Mutating an antibody Fv against a KOW domain-containing protein

The target, a KOW domain-containing protein from Noviherbaspirillum: MSKIRVGDTVAFRRDVAGKCASGEVAKYRGVVTGIAGEWLFIEETGGKTKVMPIVQMTRVGPNGALLELV

The starting Fv, with its heavy and light chains each numbered sequentially: VH: EVQLVQSGAEVKKPGSSVKVSCKASGGTFSKYVFSWVRQAPGQGLEWMGGIILIIGMINYAQKFQGRVTITADESTSTAYMELSSLRSEDTAVYYCARGYSPGDPTAIWGQGTLVTVSS VL: NFMLTQPHSVSESPGKTVTISCTRSSGDIGDQYVYWYQQRPGSAPTTVIYRNNKRPSGVPDRFSGSIDSSSNSASLTISGLKTEDEADYYCQSQPDYKYILVFGGGTKLTVL

Here is the predicted structure of the unmutated complex.
């Protein structure tokens, strides 16, 4: 099972980002600070927290690549 | 600046209920998570339950399931914990704690509320 | 569910270093953050380490936290011990994907 953990950097999955005309969604990055149920709590630069559905997000690997299958 | 202020100490009889309040100042109340933790005299910290306001999730420790009710009133920025069917073993200091997320749950603690259960 | 096991007590002389362990009984200690709390007699707990190894504002840098995946444990290390560090210390973590807090049993630190 592919598993997002606290401390992971996440981005929107490619299929989610591809539905947006703006490139801003594809650039979104944040660090997971909490997980409950089907929800991710993501800390952005500047300390603001957003809540996102796990199904929309994927991990970013150490080299910046999206880890879509994991 | 940001503080959790709990209701005052209470003396209760066995079989009764107690409702402890935890008023939060500062920030947007609905973005936080709250936990209730108790500590019997000379004992360690024991989690009772908590609430994640932004997703509406409430969880209770199995030990307290059926006796504890956790609620919140956004209009007064106050979280509540009610414990029913009190026993002498429920004599403890009851703390609330507030955090930013489920994985970051205890940024600040309330001052504690002593509940004494005696006949 | 899992348990977090701490030594019941530790003691050390002023100026020395002490390490308090926190071992997780099942699952992976690295799946969720570990917190450390200090509690002096008669007072509410205060956080001294959050998110495994970070210090809140006002906590001296002689307090540090670490994770050891091989022993499935977390550690609180206090260097340059001062008599004011005498307190009870609790670790805390969570099971995966749940808002449930699990506390260790606590460690009484005596500074002699």
């Amino acid at each position: 099972m592919s598993k997002i953990r606290v401390g992971d950097t996440v981005a929107f999955r490619r299929d989610v980002a591809g539905k947006c005309a703006s490139g801003e969604v594809a650039k979104y990055r944040g660090v997971v600070t909490g997980i409950a149920g089907e929800w991710l709590f993501i800390e952005e630069t500047g300390g603001k927290t957003k809540v996102m559905p796990i199904v929309q997000m994927t991990r970013v690997g150490p080299n910046g690549a999206l880890l879509e299958l994991v | 600046e940001v503080q959790l202020v709990q209701s005052g100490a209470e003396v209760k009889k066995p079989g009764s209920s107690v409702k402890v309040s935890c008023k939060a100042s500062g920030g947007t109340f609905s973005k936080y998570v709250f936990s209730w933790v108790r500590q019997a005299p000379g004992q360690g910290l024991e989690w009772m339950g908590g609430i994640i306001l932004i997703i509406g999730m409430i969880n209770y420790a199995q030990k307290f399931q059926g006796r504890v009710t956790i609620t919140a009133d956004e209009s007064t920025s106050t979280a509540y914990m009610e414990l029913s069917s009190l026993r002498s073993e429920d004599t403890a200091v009851y703390y609330c704690a507030r955090g930013y997320s489920p994985g970051d749950p205890t940024a600040i603690w309330g001052q504690g509320t002593l509940v004494t259960v005696s006949s | 569910n899992f348990m977090l096991t701490q030594p019941h007590s530790v003691s050390e002389s002023p100026g020395k270093t002490v390490t308090i362990s926190c071992t997780r009984s099942s699952g992976d200690i690295g799946d969720q953050y570990v917190y450390w709390y200090q509690q002096r007699p008669g007072s509410a707990p205060t956080t001294v380490i959050y998110r495994n190894n970070k210090r809140p504002s006002g906590v001296p840098d002689r307090f540090s936290g670490s994770i050891d995946s091989s022993s499935n444990s977390a550690s609180l290390t206090i260097s340059g011990l001062k008599t004011e560090d005498e307190a009870d210390y609790y670790c805390q973590s969570q099971p995966d994907y749940k808002y449930i807090l699990v506390f260790g049993g606590g460690t009484k630190l005596t500074v002699l």

All structures and outcomes here were predicted by computer and have not been checked by experiment.

1. With heavy I52M, heavy G103T and light Y97M in place, the binder was predicted to underperform the starting design, which remained the running best. Heavy I52 had rested on target F41, and heavy G103 had grazed target T33 and G34. Light Y97, in CDR-L3, had packed against target I35 and I54 and hydrogen-bonded to the backbone of target I4 and G37. The variant could not be placed reliably, and no single mutation could be blamed.

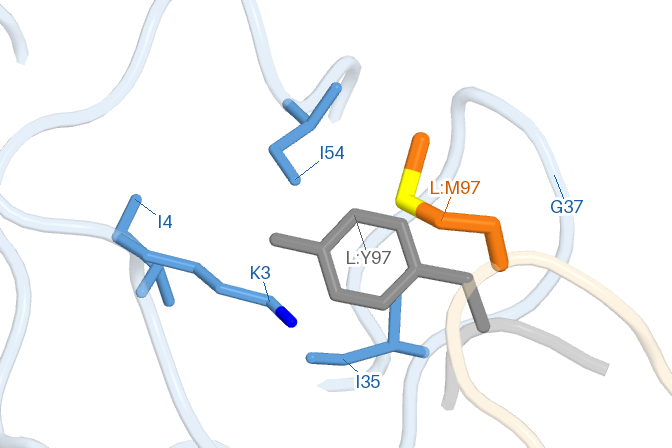
Light Y97M, with the old side chain gray, the new one orange, and target K3, I4, I35, G37 and I54 blue. Throughout, dashed lines are the polar contacts of just the one model drawn; only those that persist from model to model count as bonds in the text.

2. When heavy M57T was modeled, the complex was destabilized. This CDR-H2 methionine had lain against target A36, and with threonine the binding arrangement became uncertain. A shorter, more polar side chain may have been unable to cover the alanine's methyl group.

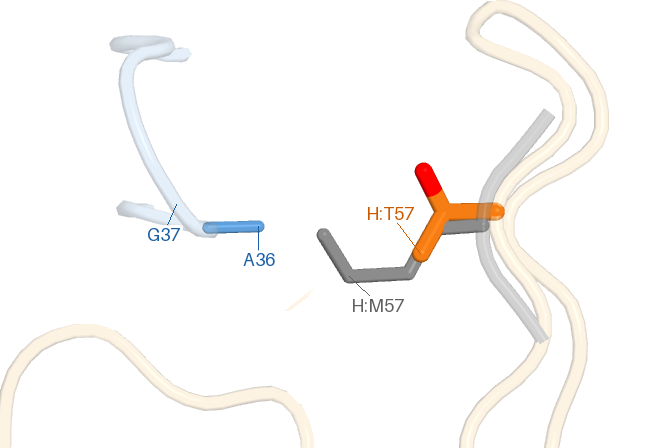
Heavy M57T beside target A36 and G37.

3. All told, the variant with heavy F34Y, light D31S and light Y33F was predicted to bind more strongly, and it became the running best. In CDR-L1, light S31 gave up the aspartate's salt bridges to target K3 and R5 and only brushed target R5 and V6. Light F33 stayed on target V6 but left target T33. Heavy position 34 had no steady contact either way.

Elsewhere, heavy S101 and G103 gained hydrogen bonds to target T33, and light Q32 settled against target V6. Light R51 lost its packing on target T33, light D96 its salt bridge to target K3, and light Y97 its backbone bond to target G37. The gains apparently outweighed the losses, though no mutation could be credited alone.

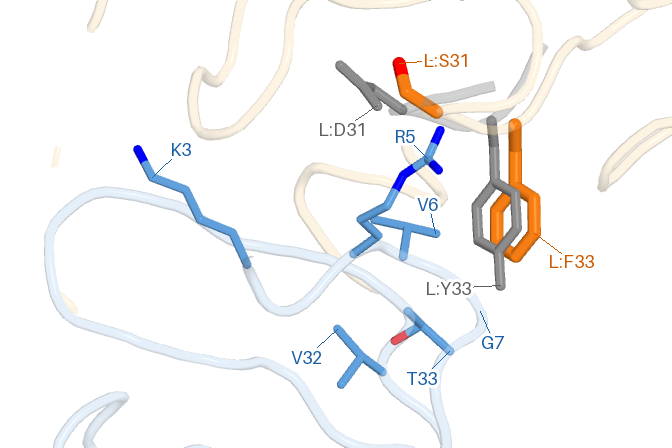
Light Y33F and D31S with target K3, R5, V6 and T33.

4. With heavy I54F, heavy S101R and light R51Q in place, the binder was expected to trail the running best. Heavy I54 had packed against target F41 and V51. Heavy S101 had hydrogen-bonded to target T33 and touched target F41, while light R51 had formed a salt bridge with target E43. No dependable structure emerged, so crowding by the larger side chains and loss of the charge pair remained only possible causes.

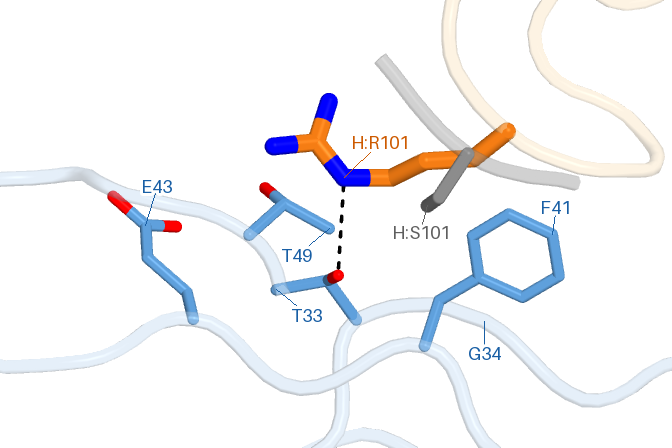
Heavy S101R with target T33, G34, F41, E43 and T49.

5. When light Q32W was modeled, the complex became less stable. The CDR-L1 glutamine had leaned on target V6. Tryptophan can suit a valine neighbor, but its large rigid ring may not have fitted here. The variant's position was too uncertain to confirm this.

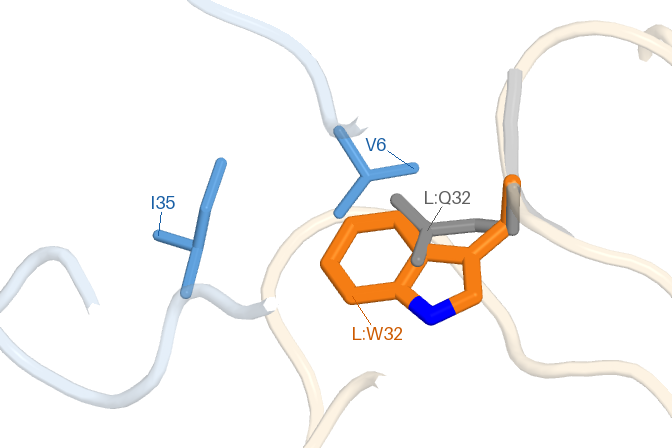
Light Q32W near target V6 and I35.

6. Overall, the variant with heavy I55Y, heavy M57F and light R51N was predicted to bind far more weakly. Heavy I55 had packed against target W39 and F41, heavy M57 had covered target A36, and light R51 had paired with target E43. The mutations put bulky rings into CDR-H2 and removed a positive charge from CDR-L2. Either change could have hurt, but there was no trustworthy complex to inspect.

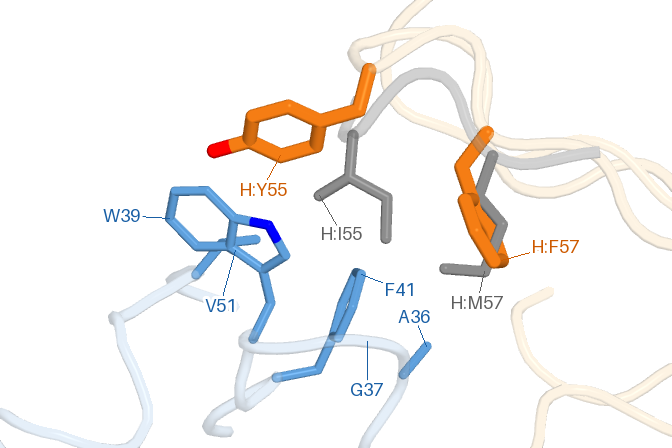
Heavy I55Y and M57F laid onto the earlier design's pose, with target A36, G37, W39, F41 and V51.

7. With heavy V33Q in place, the binder was predicted to outperform the running best by a wide margin, and the mutation was carried forward. The CDR-H1 valine had made no steady contact, and the glutamine only grazed target F41. Heavy I55 shifted from target F41 to V51, heavy P102 gained packing on target T49, and light S31 formed a backbone hydrogen bond with target V6. Heavy S101 lost its hydrogen bonds to target T33. The glutamine's own contact hardly explained so large a gain, which may have come from a reseating of the surrounding loops.

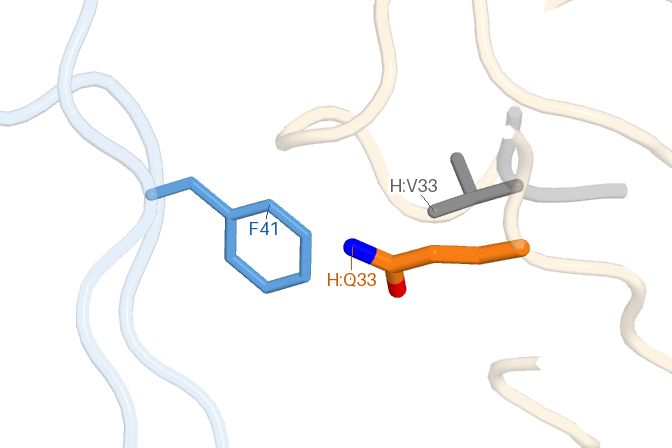
Heavy V33Q beside target F41.

8. When heavy T106I was modeled, the stability of the complex was essentially unaffected, and the mutation was not kept. Neither side chain at this CDR-H3 position steadily touched the target, which probably explained the tolerance. Light Q94 gained a hydrogen bond to the backbone of target I35, without evident benefit.

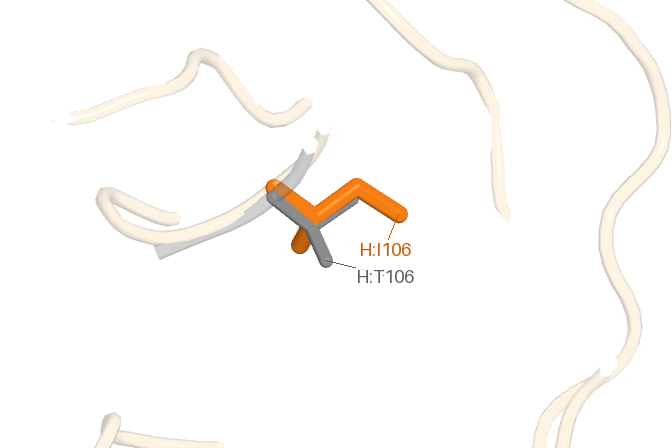
Heavy T106I, with no target residue close enough to be drawn.

9. On balance, the light D96A variant was predicted to bind about as well as the running best, which stayed unchanged. The CDR-L3 aspartate had only skimmed target K3 and I35, and alanine made no lasting contact. With its salt bridge gone since trial 3, the aspartate apparently had little left to contribute.

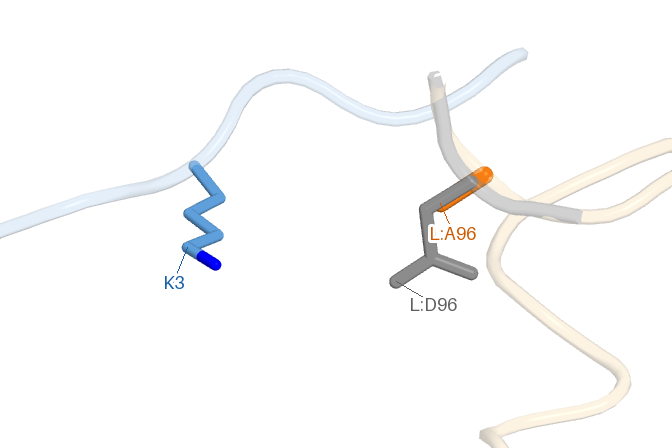
Light D96A near target K3.

10. With heavy Q33V, heavy I54F and light Y99K in place, the binder was predicted to fall far below the running best. Heavy Q33 had brushed target F41, heavy I54 had rested on target V51, and light Y99 had covered target A36. The variant found no convincing position on the target. Undoing trial 7 probably accounted for some of the loss, but the effects could not be separated.

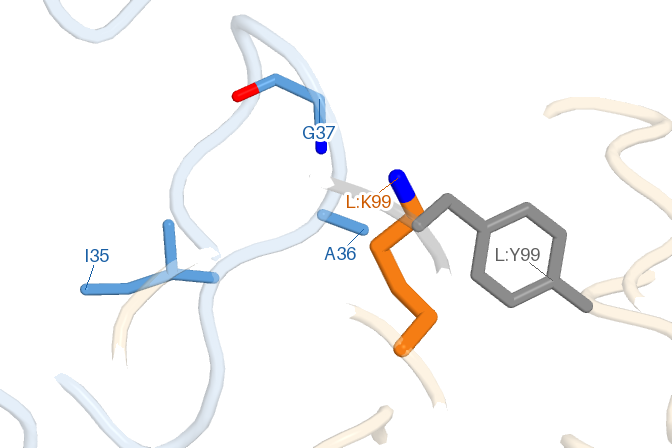
Light Y99K with target I35, A36 and G37.

11. When light R51S was modeled, the complex was destabilized. The CDR-L2 arginine had both packed against target T33 and formed a salt bridge with target E43, whereas serine did neither. This single mutation suggested that the site rewarded a long, positively charged side chain, able to lie along the threonine and reach the carboxylate.

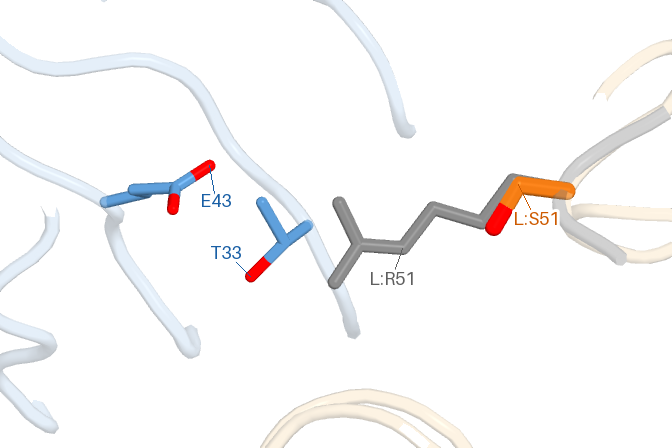
Light R51S with target T33 and E43.

12. All told, the variant with light F33L, Y97R and Y99T was expected to bind much more weakly. Light F33 had covered target V6 and T33, and light Y99 had covered target A36. Light Y97 had packed against target K3, I35 and I54 while bonding to the backbone of target I4 and G37. The new contacts could not be established. Removing these rings together plausibly cost packing, and an arginine near target K3 may have added repulsion.

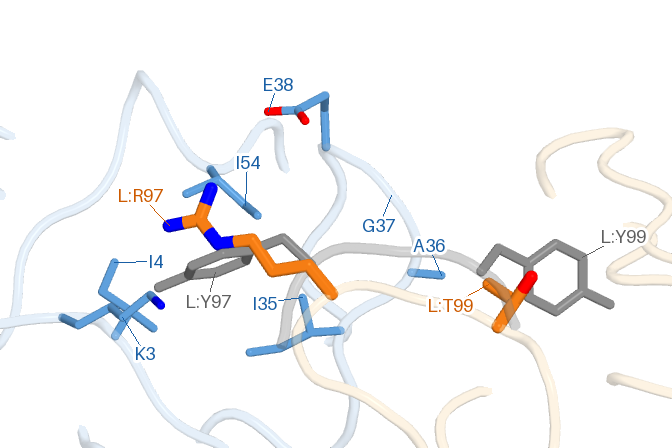
Light Y97R and Y99T with target K3, I4, I35, A36, G37, E38 and I54.

13. With light Y99L in place, the binder was predicted to perform far worse than the running best. The CDR-L3 tyrosine had lain against target A36, but leucine held no steady contact. Hydrophobicity alone seemed insufficient, perhaps because leucine lacked the reach and flat face of the ring.

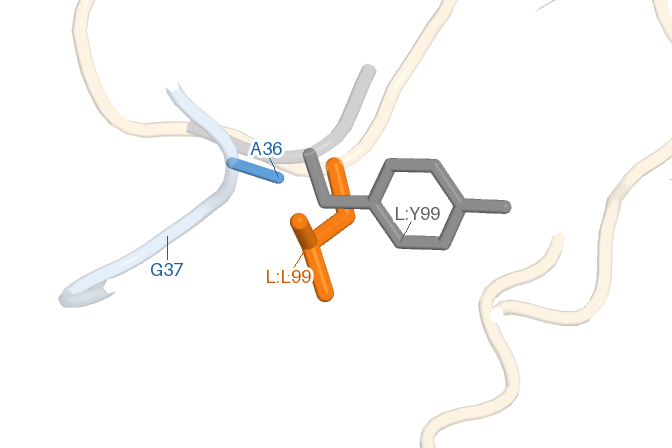
Light Y99L beside target A36 and G37.

14. When light Y99Q was modeled, the complex lost stability. Glutamine kept only a faint contact with target A36. Heavy I55 also left target V51, and hydrogen bonds were lost from light S31 to target V6 and from light Q32 to the backbone of target I35. The drop was milder than with leucine, possibly because glutamine could still reach the alanine. The wider losses suggested that the tyrosine helped seat the whole binder.

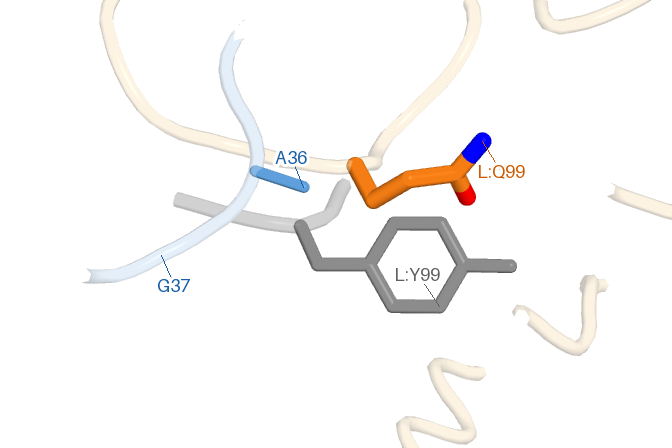
Light Y99Q beside target A36 and G37.

15. Overall, the light Q94F variant was predicted to bind more weakly. The CDR-L3 glutamine had lightly touched target I35, and phenylalanine made no steady contact. Light S31 and Q32 again lost their hydrogen bonds to the backbone of target V6 and I35, respectively. The larger, nonpolar ring may have disturbed the neighboring CDR-L1 loop.

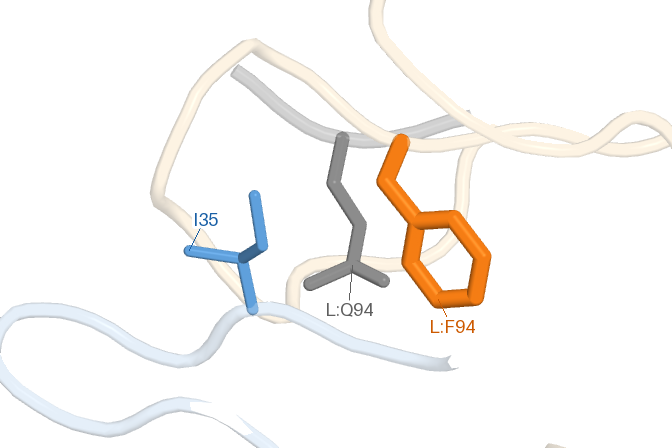
Light Q94F near target I35.

16. With light S31Y in place, the binder was predicted to outperform the running best, and the mutation was kept. Tyrosine preserved the backbone hydrogen bond with target V6 and added packing against target K3, I4 and R5, although light G30 lost a backbone hydrogen bond to target R5. Lysine and arginine have long hydrocarbon stems, and the ring probably gained by covering surface that serine had left open.

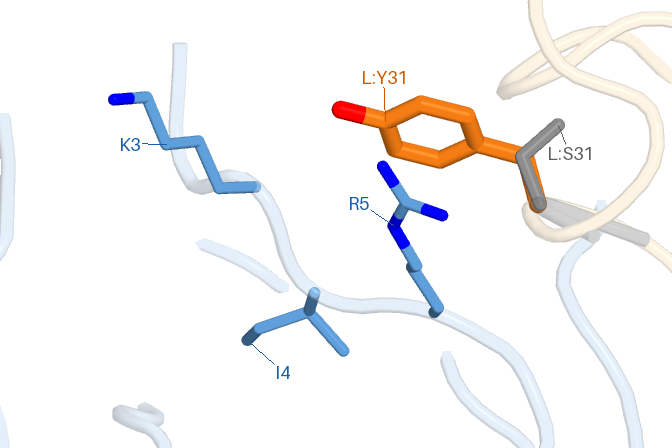
Light S31Y with target K3, I4 and R5.

The best design overall came from trial 16 and was predicted to bind far better than the start. It carried heavy V33Q, heavy F34Y, light Y33F and light D31Y, the last reached by way of serine.

Its sequence: VH: EVQLVQSGAEVKKPGSSVKVSCKASGGTFSKYQYSWVRQAPGQGLEWMGGIILIIGMINYAQKFQGRVTITADESTSTAYMELSSLRSEDTAVYYCARGYSPGDPTAIWGQGTLVTVSS VL: NFMLTQPHSVSESPGKTVTISCTRSSGDIGYQFVYWYQQRPGSAPTTVIYRNNKRPSGVPDRFSGSIDSSSNSASLTISGLKTEDEADYYCQSQPDYKYILVFGGGTKLTVL

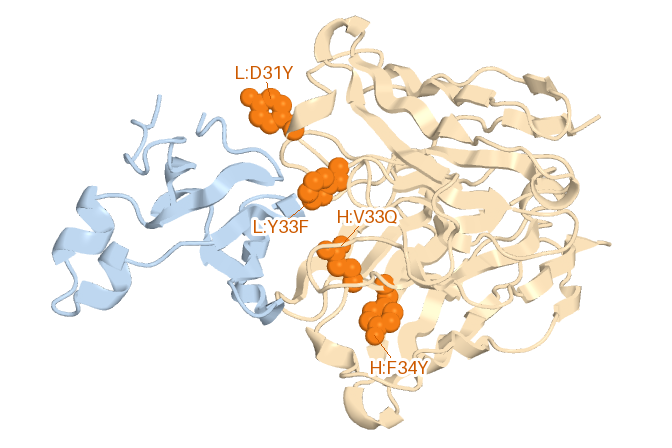
The whole final complex, with the target pale blue, the binder pale orange, and side chains that differ from the start as orange spheres.

The predictions favored aromatic side chains across the light chain's side of the interface. The clearest evidence was for light Y31 against target K3, I4 and R5, and light Y99 against target A36. Light F33 covered target V6 and T33, and light Y97 covered target I35 and I54, though neither was tested alone. Hydrogen bonds from light Y31, Q32 and Y97 to the target's backbone accompanied this packing. A long, positive side chain was favored at light 51, opposite target E43, while the salt bridge from light D28 to target R5 persisted untested.

On the heavy chain, the favored design set aliphatic I52, I54, I55 and P102 against the patch formed by target W39, F41, T49 and V51. Methionine was preferred to threonine at heavy 57, and glutamine was strongly preferred to valine at heavy 33 despite little direct contact.

The predictions argued against leucine or glutamine at light 99, serine at light 51, and large rings in place of the glutamines at light 32 and 94. Aromatic replacements in heavy CDR-H2 also appeared only in poorer variants, but always alongside other mutations, so that warning was less certain.